Researcher: The target is the restriction endonuclease type IV Mrr domain-containing protein from a Thermoprotei archaeon.

Target sequence: MHETLSYIARELAKRGYKITEEASIRGIAGFSYKFDLIVEDPSTKKKVSLMYVEEVDARHVIPILAIRYGMDMKHVIICTSSDEHAARLLREAGITVLSFESISDSSKLLEFIEKIFKENKG

Starting minibinder: MSKDFEDRFDKIDPKYTGREKALANLAQILLYVMAAIRVIELIIKSKEMTPEEKKKMIETILKNLIEYLKKKLKKLKKAIKEFFKEEKKGGKNN

Backbone model:
Amino acid sequence: MHETLSYIARELAKRGYKITEEASIRGIAGFSYKFDLIVEDPSTKKKVSLMYVEEVDARHVIPILAIRYGMDMKHVIICTSSDEHAARLLREAGITVLSFESISDSSKLLEFIEKIFKENKG
Amino acid sequence: MSKDFEDRFDKIDPKYTGREKALANLAQILLYVMAAIRVIELIIKSKEMTPEEKKKMIETILKNLIEYLKKKLKKLKKAIKEFFKEEKKGGKNN
Repeated sequence: MHETLSYIARELAKRGYKITEEASIRGIAGFSYKFDLIVEDPSTKKKVSLMYVEEVDARHVIPILAIRYGMDMKHVIICTSSDEHAARLLREAGITVLSFESISDSSKLLEFIEKIFKENKG
Repeated sequence: MSKDFEDRFDKIDPKYTGREKALANLAQILLYVMAAIRVIELIIKSKEMTPEEKKKMIETILKNLIEYLKKKLKKLKKAIKEFFKEEKKGGKNN
């Protein structure tokens, strides 16, 4: 598992989140998706998936969005680099994309992930 | 697309019968088509892309979809063959 994801997992566990590493979850289509982490807020039962993709580009857009249609949870992509248009399309489709090129500090990645759990849903 | 990334999405329970495998592959095809339709809509509506960038992105998206569908149709065909082989042996109501 990527070192940054290991850091995120440890820090979220300290903060009371339930962490499942290298999780394989069956989707609505009857096949499994493999995520690097599943993070659950025990108070709300909200789950967020984290997946590391070294370089996000146009090839990843359909497969990642298909995960959204096959599963009912928030999906976060963490990457070293990303094509600007591909990342924008994913974000417009409701996928969170966090790039090391634009986020140089692991603690800042942690802040973005926690914000997902703290969003007010009226 | 890297093989490690593809392996995250194409894992069918090894205990599935031919019928279950065929249904899973068909459902995956439908999910990918739905995703492609949404992505193309977003590209068309984009205010950030030039017409040339939209054309190139749509061509790339369709190329990737076609490559995926060819692979999945092959797996679906194999799963359907397994289903009919299983029914012939069972000779019954499955």

Modeller: Every structure and binding outcome here is computed rather than measured.

Researcher: The first variant has tyrosine in place of Arg8 and methionine in place of Tyr32, both in the binder. Arg8 forms a salt bridge with target Asp36, and Tyr32 rests on target Ile62, Pro63 and Ala66. Say whether the pair raises predicted binding.

Modeller: It doesn't; predicted binding is flat, so the starting design remains the running best. Tyr8 hydrogen-bonds to target Asp36, and Met32 covers the same helical patch. Each replacement probably does enough of the old job.

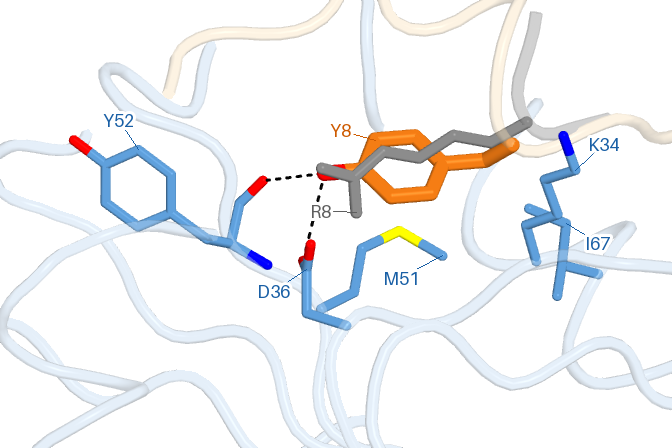
Tyrosine (orange) in place of binder Arg8 (gray), with target residues including Lys34, Asp36, Met51 and Tyr52 in blue. Each close-up shows one of several predicted models, with close polar atoms joined by dashes; some don't hold up in repeat predictions, and the text doesn't count them.

Researcher: Binder Ala24, in helix 2, only grazes target Ala29 and Phe31. Can you tell me whether valine in place of Ala24 improves or worsens modelled binding?

Modeller: Neither; it looks neutral. Valine reaches target Gly30 and Phe31, but binder Tyr16 stops packing against target Arg26, which may cancel the gain.

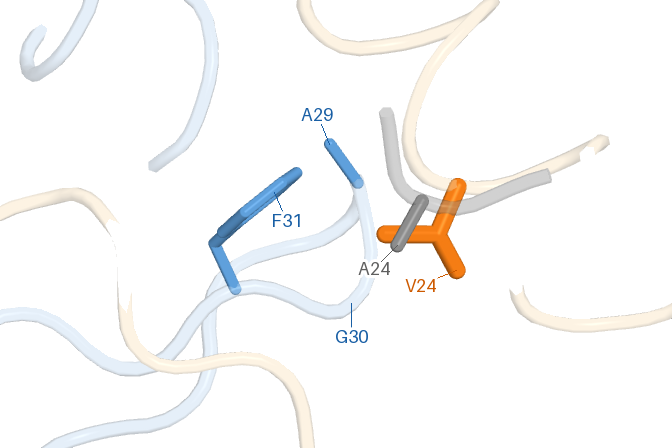
Valine in place of binder Ala24, with target Ala29, Gly30 and Phe31.

Researcher: Suppose the binder has serine in place of Phe5 and arginine in place of Ala35. Phe5, in helix 1, contacts target Met51, Val53, His60, Pro63 and Ile64. Ala35, in helix 2, sits against target Ile62, Leu65, Ala66 and Tyr69. What happens?

Modeller: Predicted binding decreases sharply. Ser5 keeps only target Pro63, while Arg35 touches target Ala66 and hydrogen-bonds to target Tyr33. Lost hydrophobic packing or a bulky charge in a tight space could be responsible.

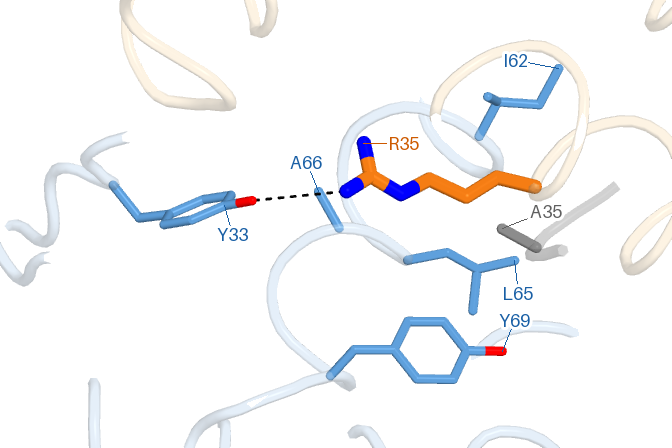
Arginine in place of binder Ala35, with target Tyr33, Ile62, Leu65, Ala66 and Tyr69.

Researcher: Claim: histidine in place of Ala35, alone against that same target helix, gives a better predicted binder than the running best. Agree or disagree?

Modeller: Disagree; it is predicted to bind far worse. Histidine hydrogen-bonds to the backbone of target Leu65 but loses target Ile62, and binder Arg38 and Ile61 lose packing too. Together with the arginine result, this suggests the helices need a small residue here to fit closely.

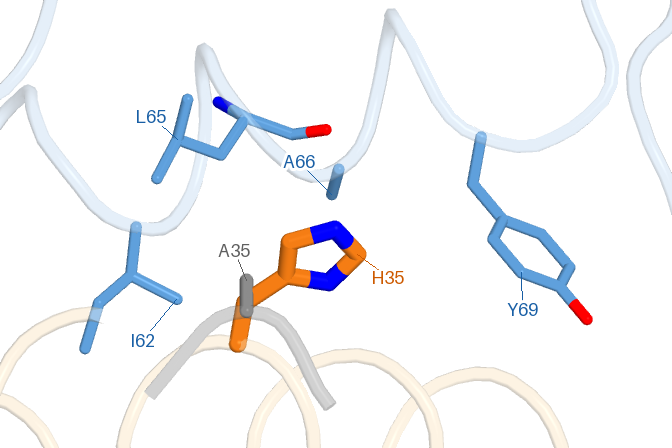
Histidine in place of binder Ala35, with target Ile62, Leu65, Ala66 and Tyr69.

Researcher: Is binding lost with asparagine in place of Phe5 and phenylalanine in place of Leu31? Binder Phe5 covers the patch around target Pro63, and binder Leu31 touches target Phe31 and Tyr69.

Modeller: No, it's predicted to be preserved. Asn5 makes little contact, while the new ring at binder position 31 adds target Ala29, Ala66 and Gly70. Either one mutation offsets the other, or Phe5 matters less than its contacts suggest.

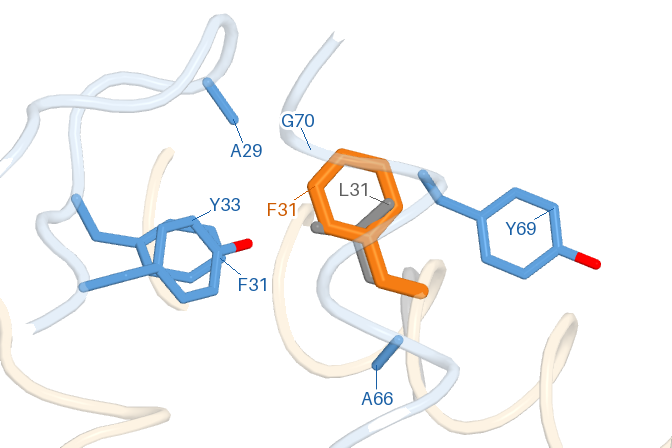
Phenylalanine in place of binder Leu31, with target Ala29, Phe31, Ala66, Tyr69 and Gly70.

Researcher: Binder Lys11, in the loop after helix 1, shares a backbone hydrogen bond with Ser32 on a target strand. Say whether asparagine in place of Lys11 raises predicted binding.

Modeller: It does, and this becomes the running best. Asn11 keeps that bond, adds a side-chain hydrogen bond to the Ser32 backbone, and lies against target Ser32 and Lys34. The short amide probably helps fasten the loop to the strand.

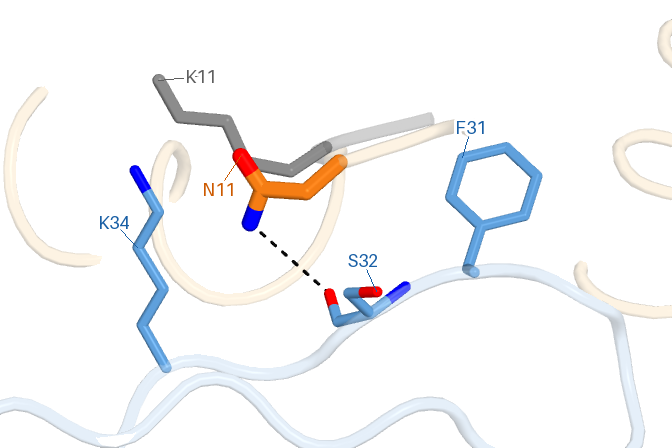
Asparagine in place of binder Lys11, with target Phe31, Ser32 and Lys34.

Researcher: Binder Asp7 hardly reaches target Lys34, and binder Ala36 contacts target Ile62. Do tyrosine in place of Asp7 and tyrosine in place of Ala36 improve or worsen binding?

Modeller: They worsen predicted binding greatly. The rings meet those same target residues, and binder Asn25 leaves target Phe31. The contacts don't explain so large a drop, though crowding at position 36 is plausible.

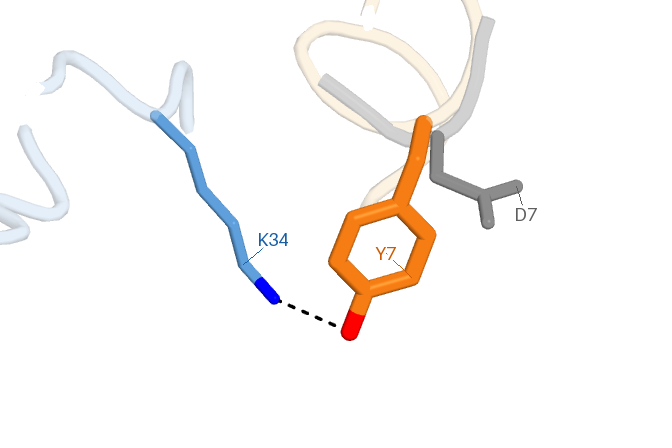
Tyrosine in place of binder Asp7, with target Lys34.

Researcher: Take arginine in place of Glu48 and methionine in place of Glu53. Binder Glu48, in a loop, touches target Arg88, and Glu53, in helix 3, hydrogen-bonds to target His85. What happens to binding?

Modeller: Computed binding stays put. Arg48 brings a like charge near target Arg88, and Met53 touches target His85 without the hydrogen bond. These polar interactions may count for little, or renewed packing of binder Met49 against target Leu89 may compensate.

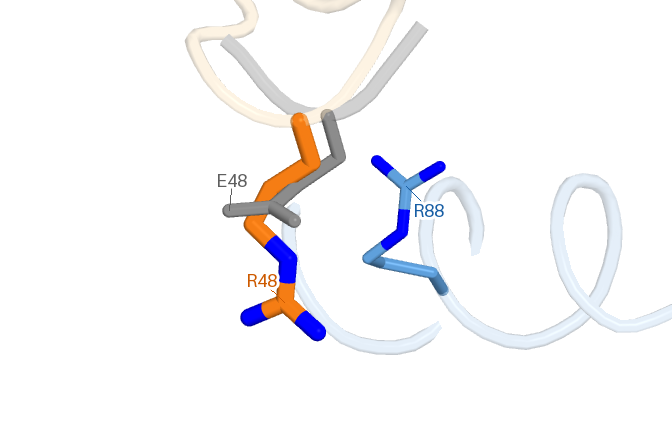
Arginine in place of binder Glu48, with target Arg88.

Researcher: Binder Asn25 touches target Phe31, and binder Ile61, in helix 3, touches target Ile62. Claim: the variant with leucine in place of Asn25 and leucine in place of Ile61 beats the running best. Agree or disagree?

Modeller: Disagree; predicted binding is about equal. Both contacts survive and Leu61 adds target Ala58, but binder Met1 and Asn64 lose target Arg59, perhaps an even trade.

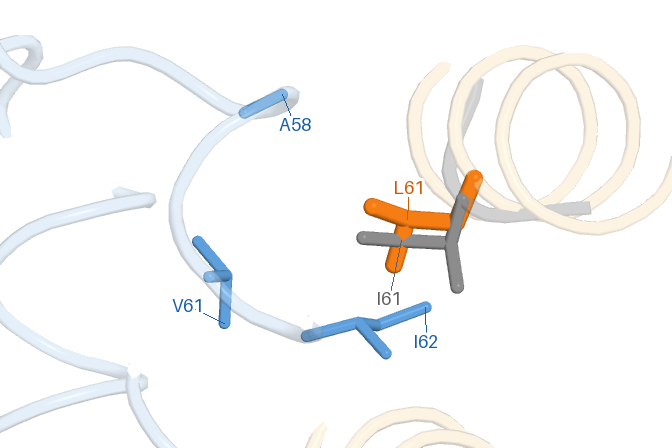
Leucine in place of binder Ile61, with target Ala58, Val61 and Ile62.

Researcher: Is binding lost with valine in place of Tyr32 and asparagine in place of Leu42? In binder helix 2, Tyr32 covers target Ile62, Pro63 and Ala66, and Leu42 meets target Glu92 and Ala93.

Modeller: No, modelled binding holds. Both new side chains only skim the target, but binder Phe5 and Phe9 gain packing, and binder Gln28 hydrogen-bonds to target Tyr33. Those residues seem to take up the slack.

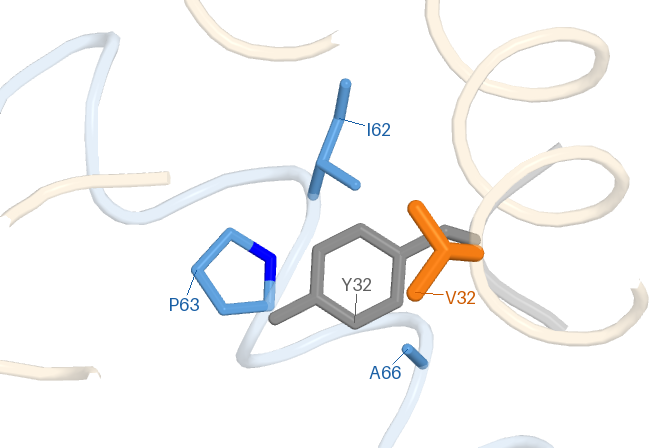
Valine in place of binder Tyr32, with target Ile62, Pro63 and Ala66.

Researcher: Say whether valine in place of Phe9, with leucine in place of Ile61, raises predicted binding. Binder Phe9, in helix 1, contacts target Tyr33, Met51, Pro63 and Ile67; Ile61 contacts target Ile62.

Modeller: It does, and both mutations join Asn11 in the running best. Val9 keeps target Met51 and Ile67, and Leu61 again adds target Ala58. A smaller residue may let helix 1 settle better, but neither mutation appears alone, so the credit belongs to the pair.

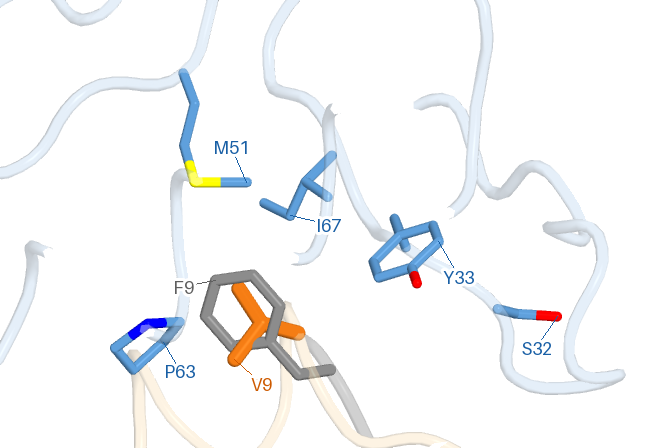
Valine in place of binder Phe9, with target Tyr33, Met51, Pro63 and Ile67.

Researcher: In the binder's loops, Asp10 touches target Phe31, and Glu48 lies against target Arg88, near the like charge of target Glu92. Can you tell me whether leucine in place of Asp10, with tyrosine in place of Glu48, improves or worsens binding?

Modeller: It worsens predicted binding. Tyr48 keeps target Arg88, but Leu10 finds no stable partner, and binder Arg8 and Asn11 lose their backbone bonds to target Lys34 and Ser32. A looser hold on that strand is the likely cause.

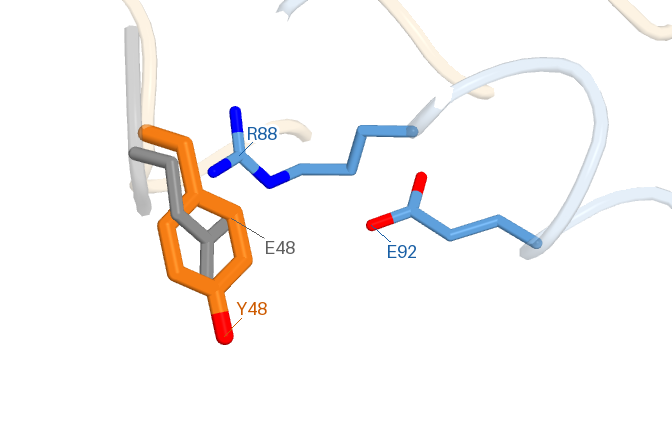
Tyrosine in place of binder Glu48, with target Arg88 and Glu92.

Researcher: Consider methionine in place of Phe5 and aspartate in place of Asn64. Binder Phe5 still occupies the patch around target Pro63, and Asn64, in helix 3, touches target Arg59. What happens to binding?

Modeller: It is expected to stay level. Met5 keeps target His60, Pro63 and Ile64, probably enough to stand in for the ring. Asp64 scarcely reaches target Arg59, so the opposite charges yield no salt bridge.

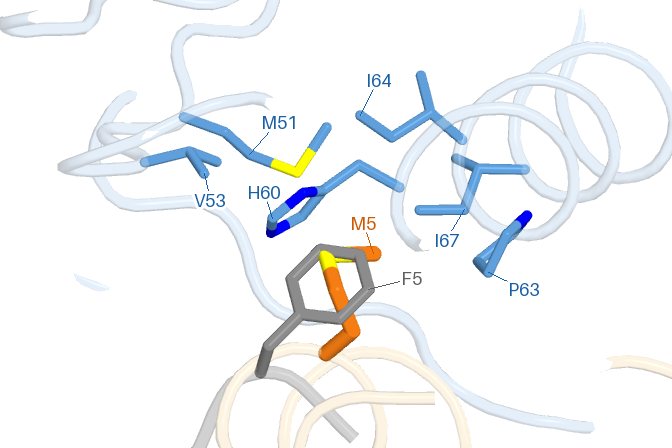
Methionine in place of binder Phe5, with target Met51, Val53, His60, Pro63 and Ile64.

Researcher: Claim: methionine in place of Phe5, alone on that patch, makes a better predicted binder than the running best. Agree or disagree?

Modeller: Disagree; the prediction is about equal. Methionine again gives up target Met51 and Val53, while binder Val9 gains target Tyr33, possibly balancing the loss. This also implies that the aspartate at binder position 64 has little effect.

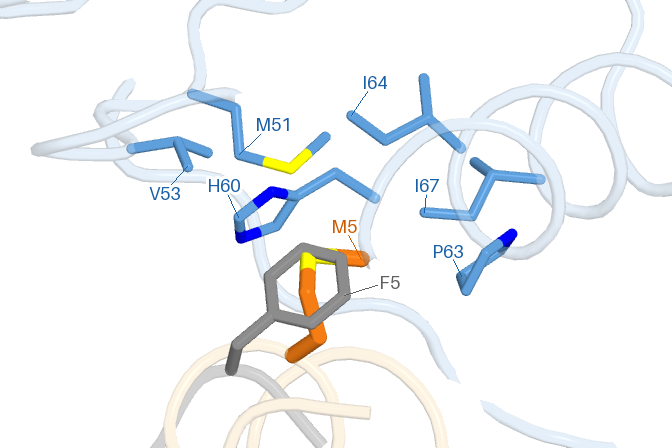
Methionine in place of binder Phe5, shown with target His60, Pro63, Ile64 and their neighbours.

Researcher: Is binding lost with aspartate in place of Asn11 and leucine in place of Asn25? Binder Asn11 bonds to target Ser32 through both backbone and side chain, while Asn25 now just brushes target Phe31.

Modeller: Yes, predicted binding declines. Asp11 gains a salt bridge with target Lys34 but loses the side-chain bond to Ser32, and Leu25 stays marginal. Aspartate lacks asparagine's hydrogen-bond donor, a plausible cause, though this pair doesn't isolate it.

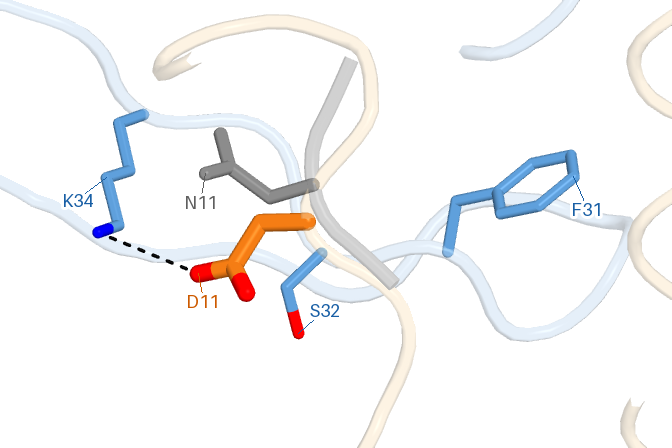
Aspartate in place of binder Asn11, with target Phe31, Ser32 and Lys34.

Researcher: Say whether methionine in place of Phe5, with phenylalanine in place of Tyr32, raises predicted binding. Both of the old binder rings lie on the target helix around Pro63.

Modeller: It does, and both enter the running best. Met5 touches target Met51, His60, Pro63 and Ile64, and Phe32 touches target Pro63 and Ala66. Since Met5 alone is neutral, the gain points to Phe32, possibly in concert with it. Dropping the hydroxyl may suit this nonpolar surface. Variants with methionine or valine at position 32 are flat, so the ring may matter too.

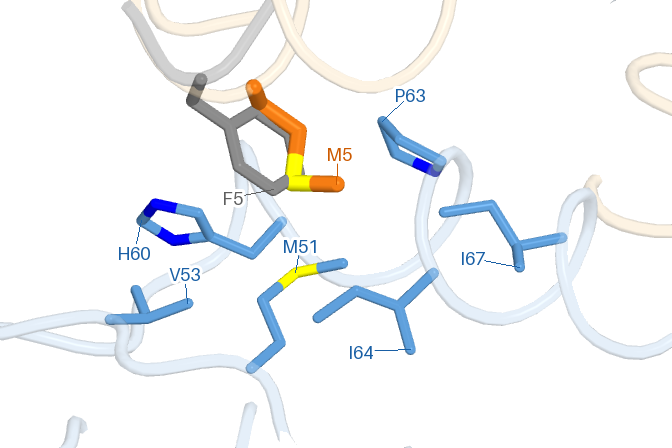
Methionine in place of binder Phe5, with target Met51, His60, Pro63, Ile64 and Ile67.

Researcher: Does serine in place of Asn11, with lysine in place of Leu42, improve or worsen binding? Binder Asn11 holds target Ser32, and Leu42 rests on target Glu92 and Ala93.

Modeller: It worsens modelled binding. Ser11 keeps the backbone bond but lacks the side-chain one, and Lys42 makes only faint contact with target Leu89 and Glu92. Serine may be too short to replace the amide, although lysine could share the blame.

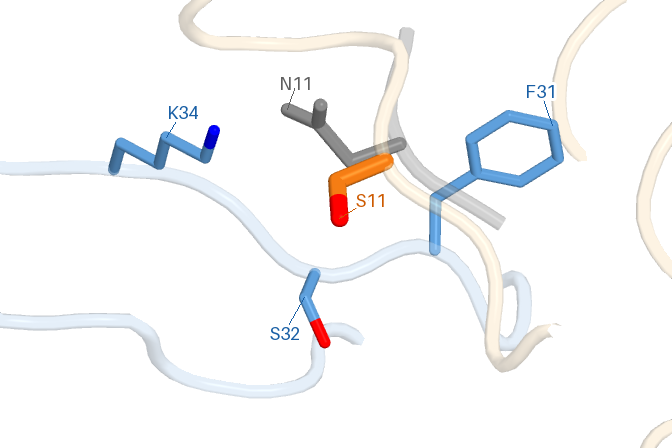
Serine in place of binder Asn11, with target Phe31, Ser32 and Lys34.

Researcher: Which design is best overall?

Modeller: The one carrying Met5, Val9, Asn11, Phe32 and Leu61. It is predicted to bind far better than the start, with a confidently modelled interface.

Final sequence: MSKDMEDRVDNIDPKYTGREKALANLAQILLFVMAAIRVIELIIKSKEMTPEEKKKMIETLLKNLIEYLKKKLKKLKKAIKEFFKEEKKGGKNN

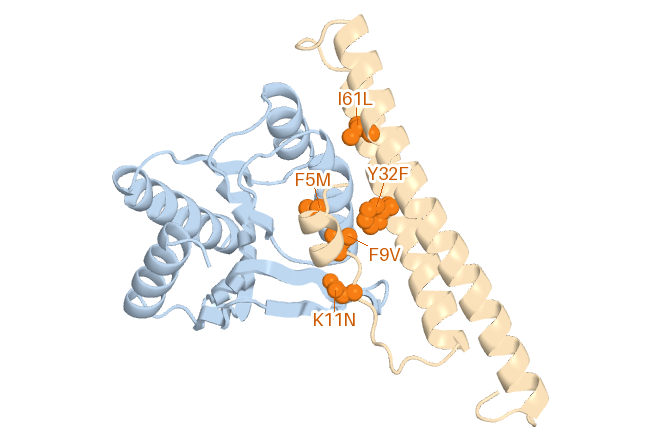
The final complex, with the target pale blue, the binder pale orange and side chains that differ from the start as orange spheres.

Researcher: What does this target want from a binder?

Modeller: Along its exposed strand, the predictions favor hydrogen bonding. Binder Arg8 pairs with the backbone of target Lys34 and forms a salt bridge with target Asp36, while asparagine at binder position 11 holds target Ser32.

Against the target helix from Ala58 to Gly70, they favor well-fitted hydrophobic side chains over sheer size: binder Met5 with Phe32, Val9 with Leu61, and above all a small residue at position 35. The binder's contacts near target His85, Arg88 and Arg59 appear more forgiving.

The predictions argue against bulk at binder position 35, and less certainly at 36. They also disfavor variants that lose the amide at position 11 or loosen the backbone pairing with the target strand.